Our target is a CYTH domain-containing protein from the Microgenomates group, and the sequence here may be just one domain of it. The site is a largely hydrophobic surface where a helix lies beside several strands, with polar loops around the rim.

Target sequence: MYNKPNMANEIEMNFKVTNKEGLLVFLKSLGEEKTQDIKMTYLGKQGDESFYIRIEEISDENGDKKVLTAKGNFVSNDGVNQRKEVSIPITSSPEQYIEFLTLIGMELRDSKSKIRHHFHIDDLEITLDEWNVEDLGNRLEIEGLDESKVKEFASKIVQYCNPTPSK

We start from this 69-residue minibinder: GKLDKEEAKELFKDLFEFFKRFKKELEEDGDEDDEEQKEFVEELLEKFEKAAEKFFKEFEKEEKKKKKR

Folding the sequences together gives this model.
Amino acid sequence: MYNKPNMANEIEMNFKVTNKEGLLVFLKSLGEEKTQDIKMTYLGKQGDESFYIRIEEISDENGDKKVLTAKGNFVSNDGVNQRKEVSIPITSSPEQYIEFLTLIGMELRDSKSKIRHHFHIDDLEITLDEWNVEDLGNRLEIEGLDESKVKEFASKIVQYCNPTPSK
Amino acid sequence: GKLDKEEAKELFKDLFEFFKRFKKELEEDGDEDDEEQKEFVEELLEKFEKAAEKFFKEFEKEEKKKKKR
């Protein structure tokens, strides 16, 4: 109950980016860019897609860190679907975690990477992810507490991207 | 094989904490839809404990061989 980040009162909109370079020029004219290189490795339960463990390697101007995350099955609470999530910072190499996790029965799955560009503009959090997977491509998210501000900002970027269906 | 004893201790400490916290999260709401997930995490913990015991027993065997004169 307590640990539901990105609560129901946050509004988000998602987009598939069609003009990355133009979008970046526009965003940089409005705010300071913070960039992260993120590499992700997934492990799952053999024959079951509902549970996974993810190892993240995150590099930015403040240095490097690694995070281990578990995500559980969707659970209905009061008609709202949720997933349990635990994350810890880790120090050992991803290879060591992968070796041991596979030894105890986890199935190694995809590795992916992305470059994340983050902007804070007028109380909005704007994230452009450049995925290294062609099907994912370039993705943009606008997040904020005020629906009208989120929609107004979205109208300013229509020439650079297309809205995606809701998740 | 590339883990030394100190590296293994740190990795196992992190994994113990990680799985215990995740199990606690699954138990917190008492939702019956989680039951299969709880059983899987408990199975992972058991396998993890067995693997850790085996690893350190083998490490102790190697230490004893090095002490032999």
């Amino acid at each position: 109950m307590y640990n539901k980040p990105n609560m129901a009162n946050e509004i988000e909109m998602n987009f598939k980016v069609t003009n990355k370079e133009g979008l970046l020029v526009f965003l940089k004219s409005l705010g300071e860019e913070k960039t992260q290189d993120i590499k992700m490795t997934y492990l799952g339960k053999q024959g079951d897609e509902s549970f996974y463990i993810r190892i993240e390697e995150i590099s930015d101007e403040n240095g490097d860190k690694k995070v281990l995350t578990a995500k559980g099955n969707f659970v209905s609470n009061d008609g709202v679907n949720q997933r349990k999530e635990v994350s810890i910072p880790i120090t050992s190499s991803p290879e060591q975690y992968i070796e041991f996790l596979t030894l105890i029965g986890m199935e190694l799955r995809d590795s992916k990477s992305k470059i994340r560009h983050h902007f804070h503009i007028d109380d909005l959090e704007i994230t452009l992810d450049e995925w290294n997977v062609e099907d994912l491509g370039n993705r943009l998210e606008i997040e904020g507490l005020d629906e009208s501000k989120v929609k107004e900002f979205a109208s300013k970027i229509v020439q650079y991207c297309n809205p995606t269906p809701s998740k | 094989g590339k883990l030394d004893k100190e590296e293994a201790k740190e990795l196992f400490k992190d994994l113990f904490e990680f799985f215990k916290r995740f199990k606690k999260e699954l138990e917190e709401d008492g939702d019956e839809d989680d039951e299969e997930q709880k059983e899987f995490v408990e199975e992972l913990l058991e396998k993890f404990e067995k693997a850790a015991e085996k690893f350190f027993k083998e490490f102790e065997k190697e230490e004893k061989k090095k002490k032999k004169r």

The binder's first helix runs across the target's strands, including Ile53, Ala70 and Val86. Both of its helices meet the target helix carrying Tyr97, Phe100 and Ile104. All structures here are computed, and every effect on binding is a judgment drawn from a model's assessment of the interface, with nothing measured.

## Candidate 1: D14K

We begin with D14K, which ranks about level with the starting design. Binder Asp14 only grazes the target's Ile88 and Tyr97. The longer lysine rests against Ile88 and hydrogen-bonds to the backbone of Pro89, but binder Gln37 loses a hydrogen bond to target Asn73. Gain and loss may cancel, and we keep the aspartate.

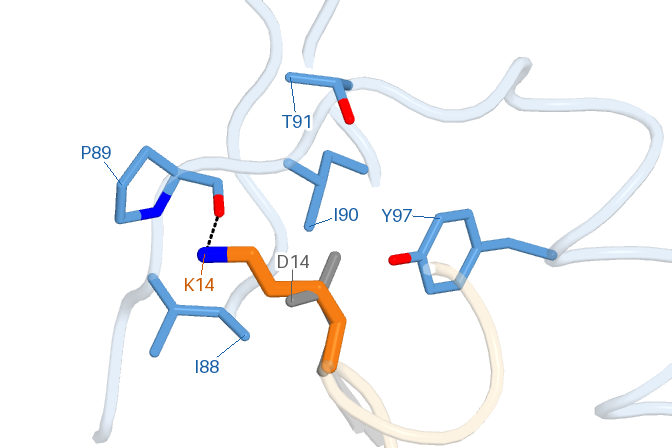
D14K beside target Ile88, Pro89 and Tyr97, with the old side chain gray, the new one orange and the target's residues blue. Only one of the repeated predictions is pictured each time, with dashes for its possible hydrogen bonds; a bond that most other predictions lack is treated as absent in the text.

## Candidate 2: F22P+D31N

F22P+D31N ranks far lower. Binder Phe22 normally spreads over target Phe51, Ala70, Lys71, Gly72, Lys84 and Val86, while Asp31 touches Val75 from a loop. The model cannot place this variant reliably. Proline removes a broad ring and tends to break helices, making it the likelier cause, though the mutations are not separated.

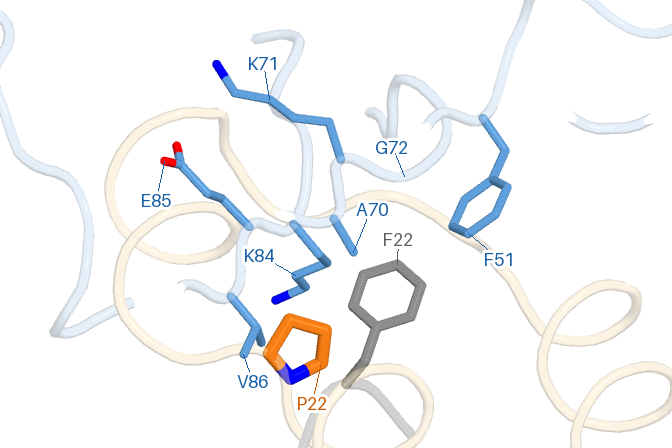
F22P laid onto the earlier design's pose, near target Phe51, Ala70, Lys84 and Val86.

## Candidate 3: F19K

With F19K, the design ranks lower. Binder Phe19 sits among the target's Ile53, Leu101 and Ile104, and the lysine version has no dependable docked arrangement. Presumably a charge is costly among side chains that offer it no polar partner.

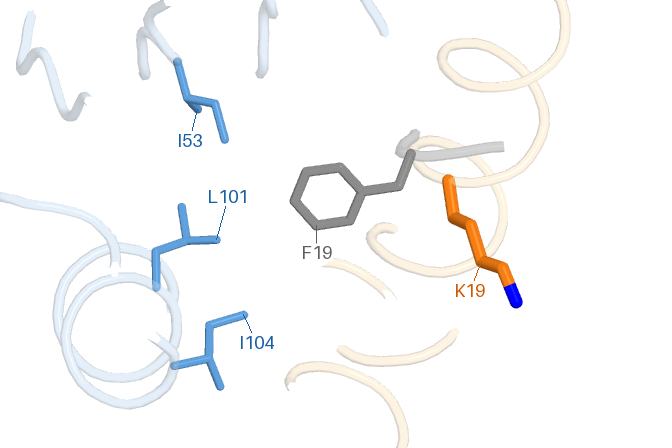
F19K with target Ile53, Leu101 and Ile104.

## Candidate 4: L3I+A51L

Next is L3I+A51L, and it ranks higher. At binder position 3, isoleucine keeps leucine's contact with target Gln96 and adds Phe100. In the second helix, Ala51 touches only target Leu103, whereas leucine also reaches Phe100. Covering that aromatic ring more fully is a plausible explanation, with the credit shared. Both mutations enter the working design.

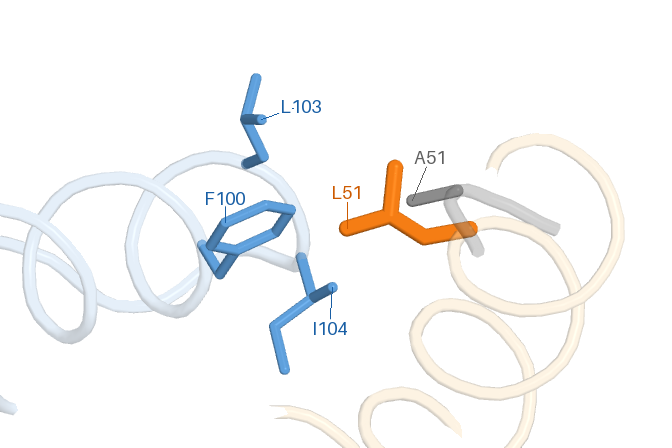
A51L with target Phe100, Leu103 and Ile104.

## Candidate 5: E7D+K47Y

E7D+K47Y falls far below the working design. Binder Glu7 hydrogen-bonds to target Gln96, and Lys47 lies against target Ile104, as a lysine's hydrocarbon stem allows. The variant's placement is too uncertain to read new contacts from, so this pair alone cannot tell us whether the shorter acid or the bulky ring is responsible.

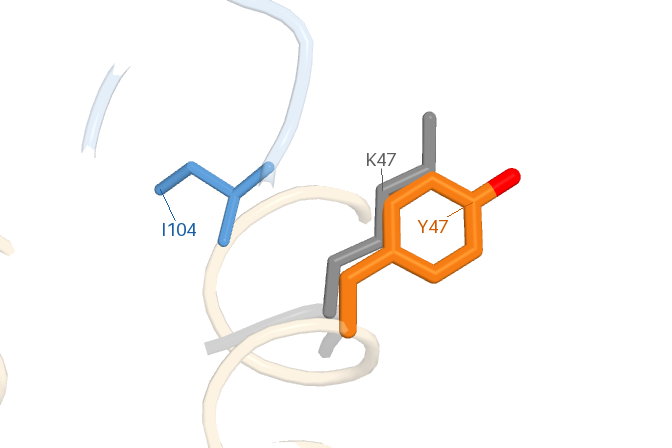
K47Y next to target Ile104.

## Candidate 6: E7G

E7G leaves the ranking essentially unchanged. Glycine gives up the hydrogen bond to target Gln96 and only brushes Ser92. That bond apparently contributes little, as is common where water can substitute for a partner. Glu7 stays.

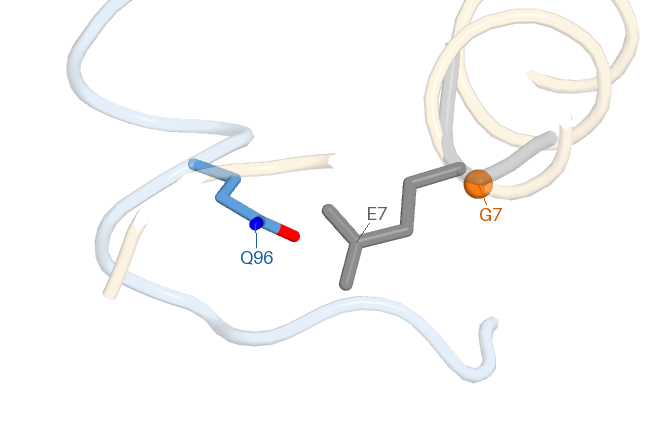
E7G next to target Gln96.

## Candidate 7: E7D

On its own, E7D also ranks about the same. Aspartate loses the Gln96 bond and skims target Ser92, while binder Phe55 slips away from target Phe100. We keep the working design, but can now infer that candidate 5 suffered from K47Y, alone or in combination with E7D.

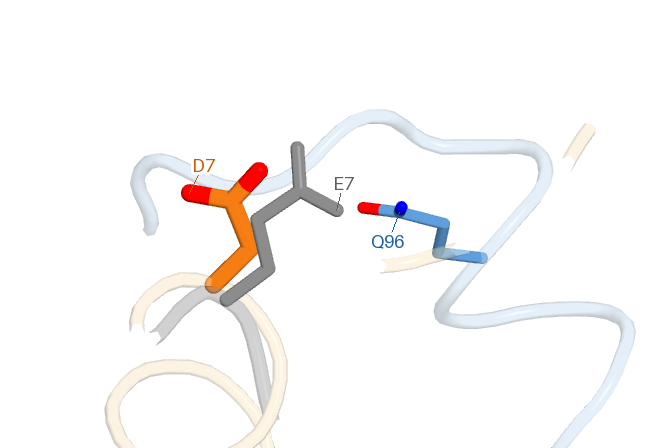
E7D next to target Gln96.

## Candidate 8: F18W+Q37E

F18W+Q37E ranks much lower. Binder Phe18 covers target Ile53, Leu68, Thr69, Ala70, Val86 and Ile88. Tryptophan keeps most of this, trading its packing against Val86 for a backbone hydrogen bond, but neighboring binder Phe19 loses Ile53. Glu37 retains glutamine's contacts with target Gly72 and Asn73. The larger ring may crowd the strands, or the new charge may be unwelcome; these modest contact changes do not explain so large a drop.

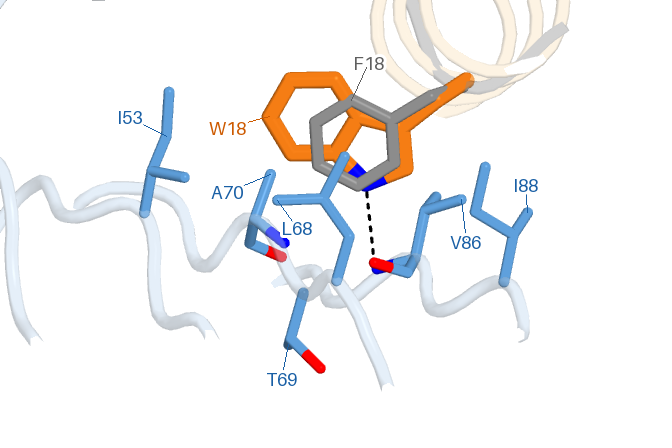
F18W with target Ile53, Leu68, Ala70, Val86 and Ile88.

## Candidate 9: I3M+E36Q

For I3M+E36Q, the ranking hardly moves. Methionine meets target Gln96 and Phe100 just as isoleucine does, suggesting that either hydrophobic shape serves. Binder Glu36 has only a faint contact with target Lys45, and glutamine has no lasting one. Neither mutation is carried forward.

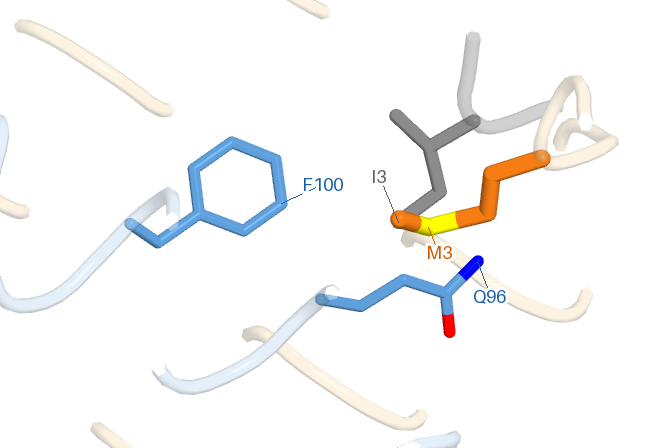
I3M with target Gln96 and Phe100.

## Candidate 10: L11Q+L51A

L11Q+L51A comes out lower. Binder Leu11 nestles against target Gln96, Tyr97 and Phe100. Glutamine makes hydrogen bonds to Ser92 and Gln96 but leaves Phe100, and alanine at 51 loses both Phe100 and Leu103. Binder Phe48 and Phe55 also lose their hold on Ile104 and Phe100, respectively, although Leu15 gains Phe100. The new polar bonds seem a poor exchange for hydrophobic cover on this helix.

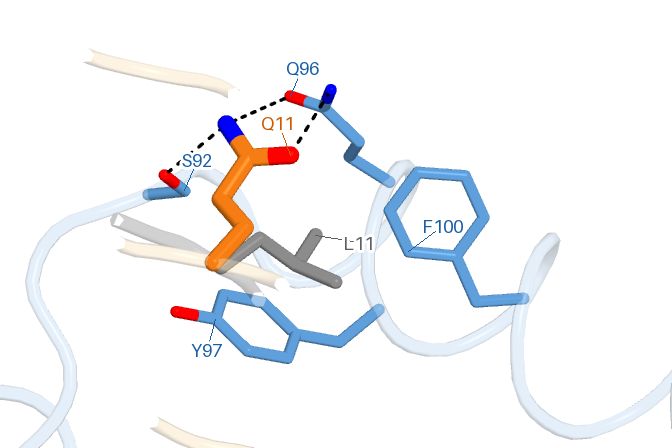
L11Q with target Ser92, Gln96, Tyr97 and Phe100.

## Candidate 11: F18L+F55K

F18L+F55K ranks higher than the working design. Leucine at 18 keeps the strand contacts except target Ile88, which binder Glu17 picks up. At 55, lysine only grazes target Phe100, where phenylalanine had pressed against it. Nothing in the contacts clearly explains the gain. Perhaps leucine fits the strands more comfortably, or lysine better suits the edge of the interface. We carry both forward.

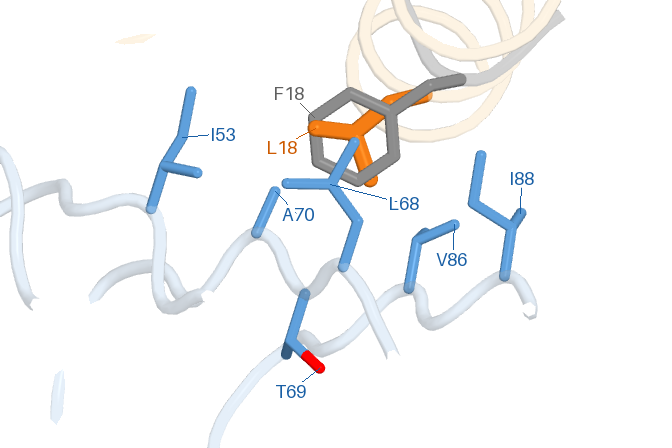
F18L with target Ile53, Leu68, Ala70, Val86 and Ile88.

## Candidate 12: L11I+D33S

The pair L11I+D33S holds roughly level. Isoleucine preserves leucine's contacts with target Gln96, Tyr97 and Phe100 and adds Ser92, consistent with a position that mainly needs hydrophobic bulk. Binder Asp33, in a loop, has no stable partner, and serine scarcely reaches target Asn73. The working design stands.

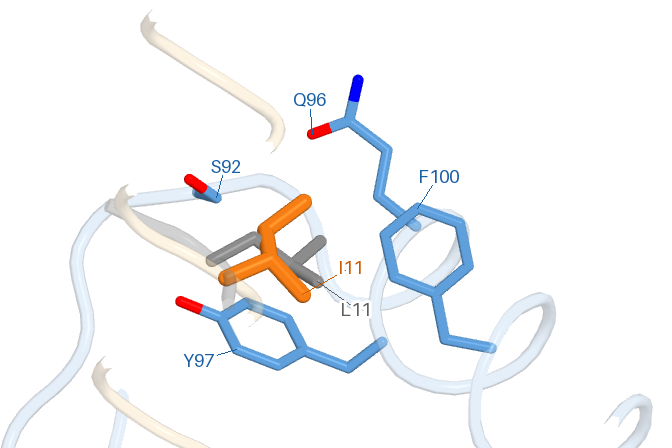
L11I with target Ser92, Gln96, Tyr97 and Phe100.

## Candidate 13: E7S+L18I

E7S+L18I makes no real difference to the ranking. By now binder Glu7 only skims target Ser92 and Gln96, so serine has little to lose. Isoleucine at 18 trades target Ile53 for Ser87 and Ile88, and binder Phe40 loses target Met106. The strands appear to accept either aliphatic shape, and we adopt neither mutation.

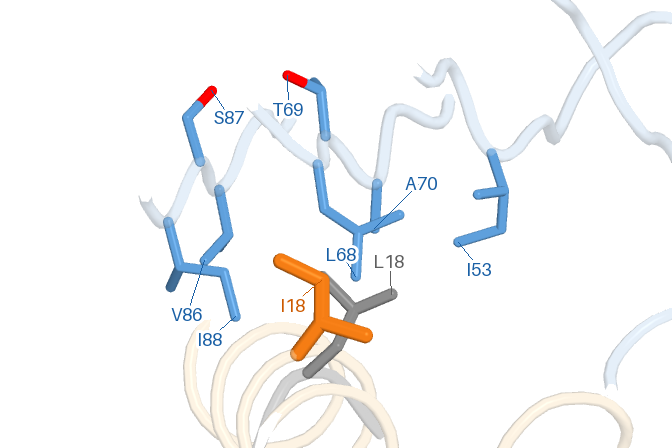
L18I with target Ile53, Leu68, Ala70, Val86, Ser87 and Ile88.

## Candidate 14: L51Y

L51Y lowers the ranking. Binder Leu51 now touches target Phe100, Leu103 and Ile104, and tyrosine keeps Phe100 and Leu103 alone. Binder Leu15 gains Phe100, but Leu11 loses it, and farther away Leu26 and Phe40 lose target Lys84 and Met106. Such scattered losses suggest that the larger, more polar ring shifts how the whole binder sits.

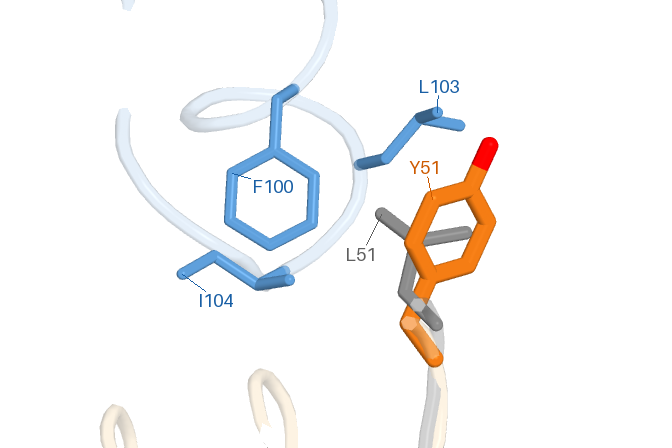
L51Y with target Phe100, Leu103 and Ile104.

## Candidate 15: F19W+D33N

With F19W+D33N, the design ranks far lower. Tryptophan keeps binder Phe19's contact with target Ile53 but loses Ile104. Binder Leu18, Leu26 and Phe40 also come away from target Ile53, Lys84 and Met106, respectively. Position 33 has no consistent partner before or after, so suspicion falls on the tryptophan, which may be too large for this pocket.

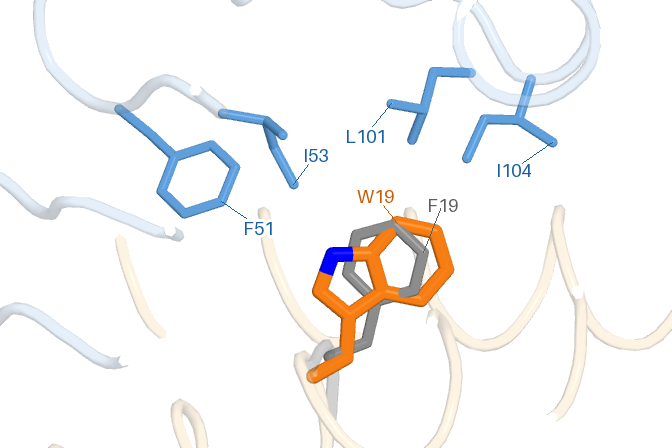
F19W with target Phe51, Ile53, Leu101 and Ile104.

## Candidate 16: F48L

F48L moves the design higher in the ranking. Binder Phe48 touches target Phe100 and Ile104, while leucine keeps only Ile104. Binder Leu15 now reaches Phe100, and Glu36 forms a salt bridge with target Lys45, though Ile3 loses target Gln96 and Leu18 loses Ile53. The smaller side chain may let the helices settle more favorably. This becomes the working design.

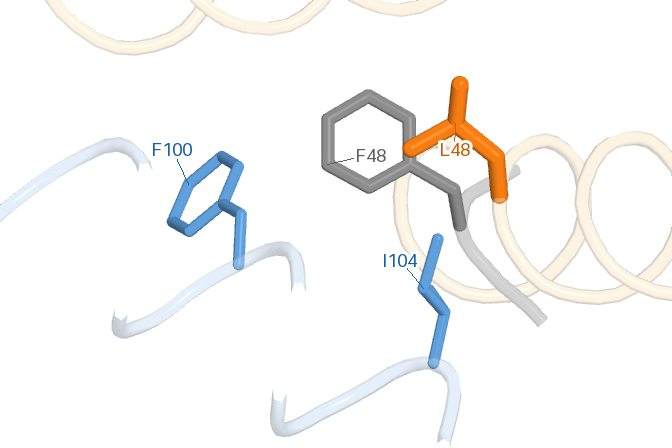
F48L with target Phe100 and Ile104.

## Candidate 17: D31T+D33S

D31T+D33S ranks on a par with the working design. Neither binder aspartate has a persistent target contact here, and both replacements merely graze Val75. The salt bridge from binder Glu36 to target Lys45 disappears, so it is probably not the main benefit of F48L. We keep both aspartates.

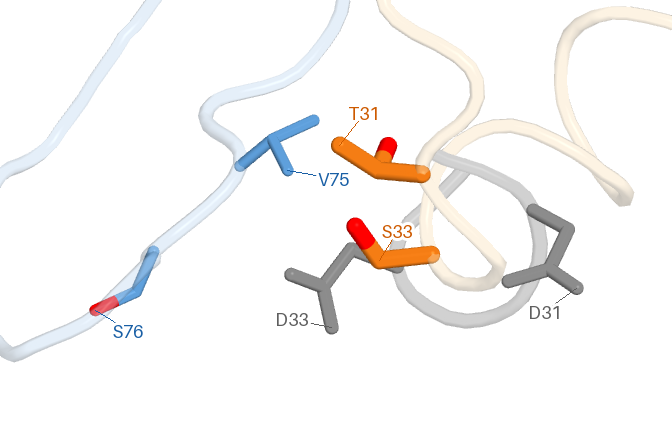
D31T and D33S near target Val75 and Ser76.

## Candidate 18: Q37I

Q37I leaves the rank much as it was. Binder Gln37 lies against target Gly72 and hydrogen-bonds to Asn73; isoleucine instead meets Ser50, Phe51 and Phe74. Binder Leu18 and Asp34 gain target Ile88 and Phe74, while Ile3 and Phe22 lose Phe100 and Gly72. Polar and hydrophobic contacts seem comparably useful here, and glutamine stays.

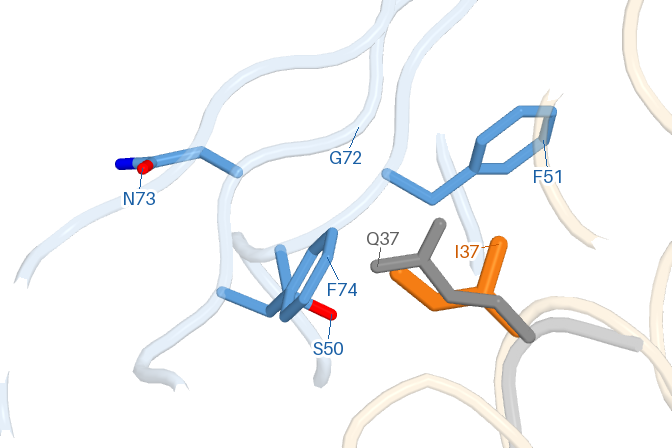
Q37I with target Ser50, Phe51, Gly72, Asn73 and Phe74.

## What this target wants

The best design is candidate 16, which carries L3I+F18L+F48L+A51L+F55K. It ranks far higher than the start, and its interface is predicted with confidence.

Final sequence: GKIDKEEAKELFKDLFELFKRFKKELEEDGDEDDEEQKEFVEELLEKLEKLAEKKFKEFEKEEKKKKKR

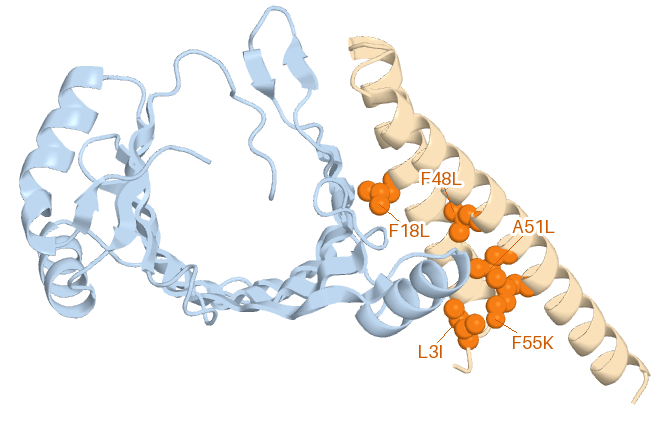
The whole final complex, with the target pale blue, the binder pale orange and side chains that differ from the start as orange spheres.

The predictions favor close hydrophobic cover from side chains of the right size. Over the target's strands, keep binder Phe22, with leucine or isoleucine at 18. Keep Phe19 among target Ile53, Leu101 and Ile104. Around the target's Tyr97, Phe100, Leu103 and Ile104, the preferred binder has leucine or isoleucine at 11, isoleucine or methionine at 3, leucine at 48 and 51, and lysine at 47 and 55. Binder Phe12, Leu15, Phe40 and Leu44 complete the modelled hydrophobic face, and Asp29 pairs with target Lys84, though these are never varied.

The rim is more forgiving: binder positions 7, 14, 31, 33, 36 and 37 each accept a replacement, and an extra hydrogen bond is no guarantee of a higher rank. The predictions argue against lysine at 19 and tyrosine at 51. On the less direct evidence of paired mutations, they also disfavor proline at 22, tryptophan at 18 or 19, tyrosine at 47, and a polar residue at 11 combined with a small one at 51.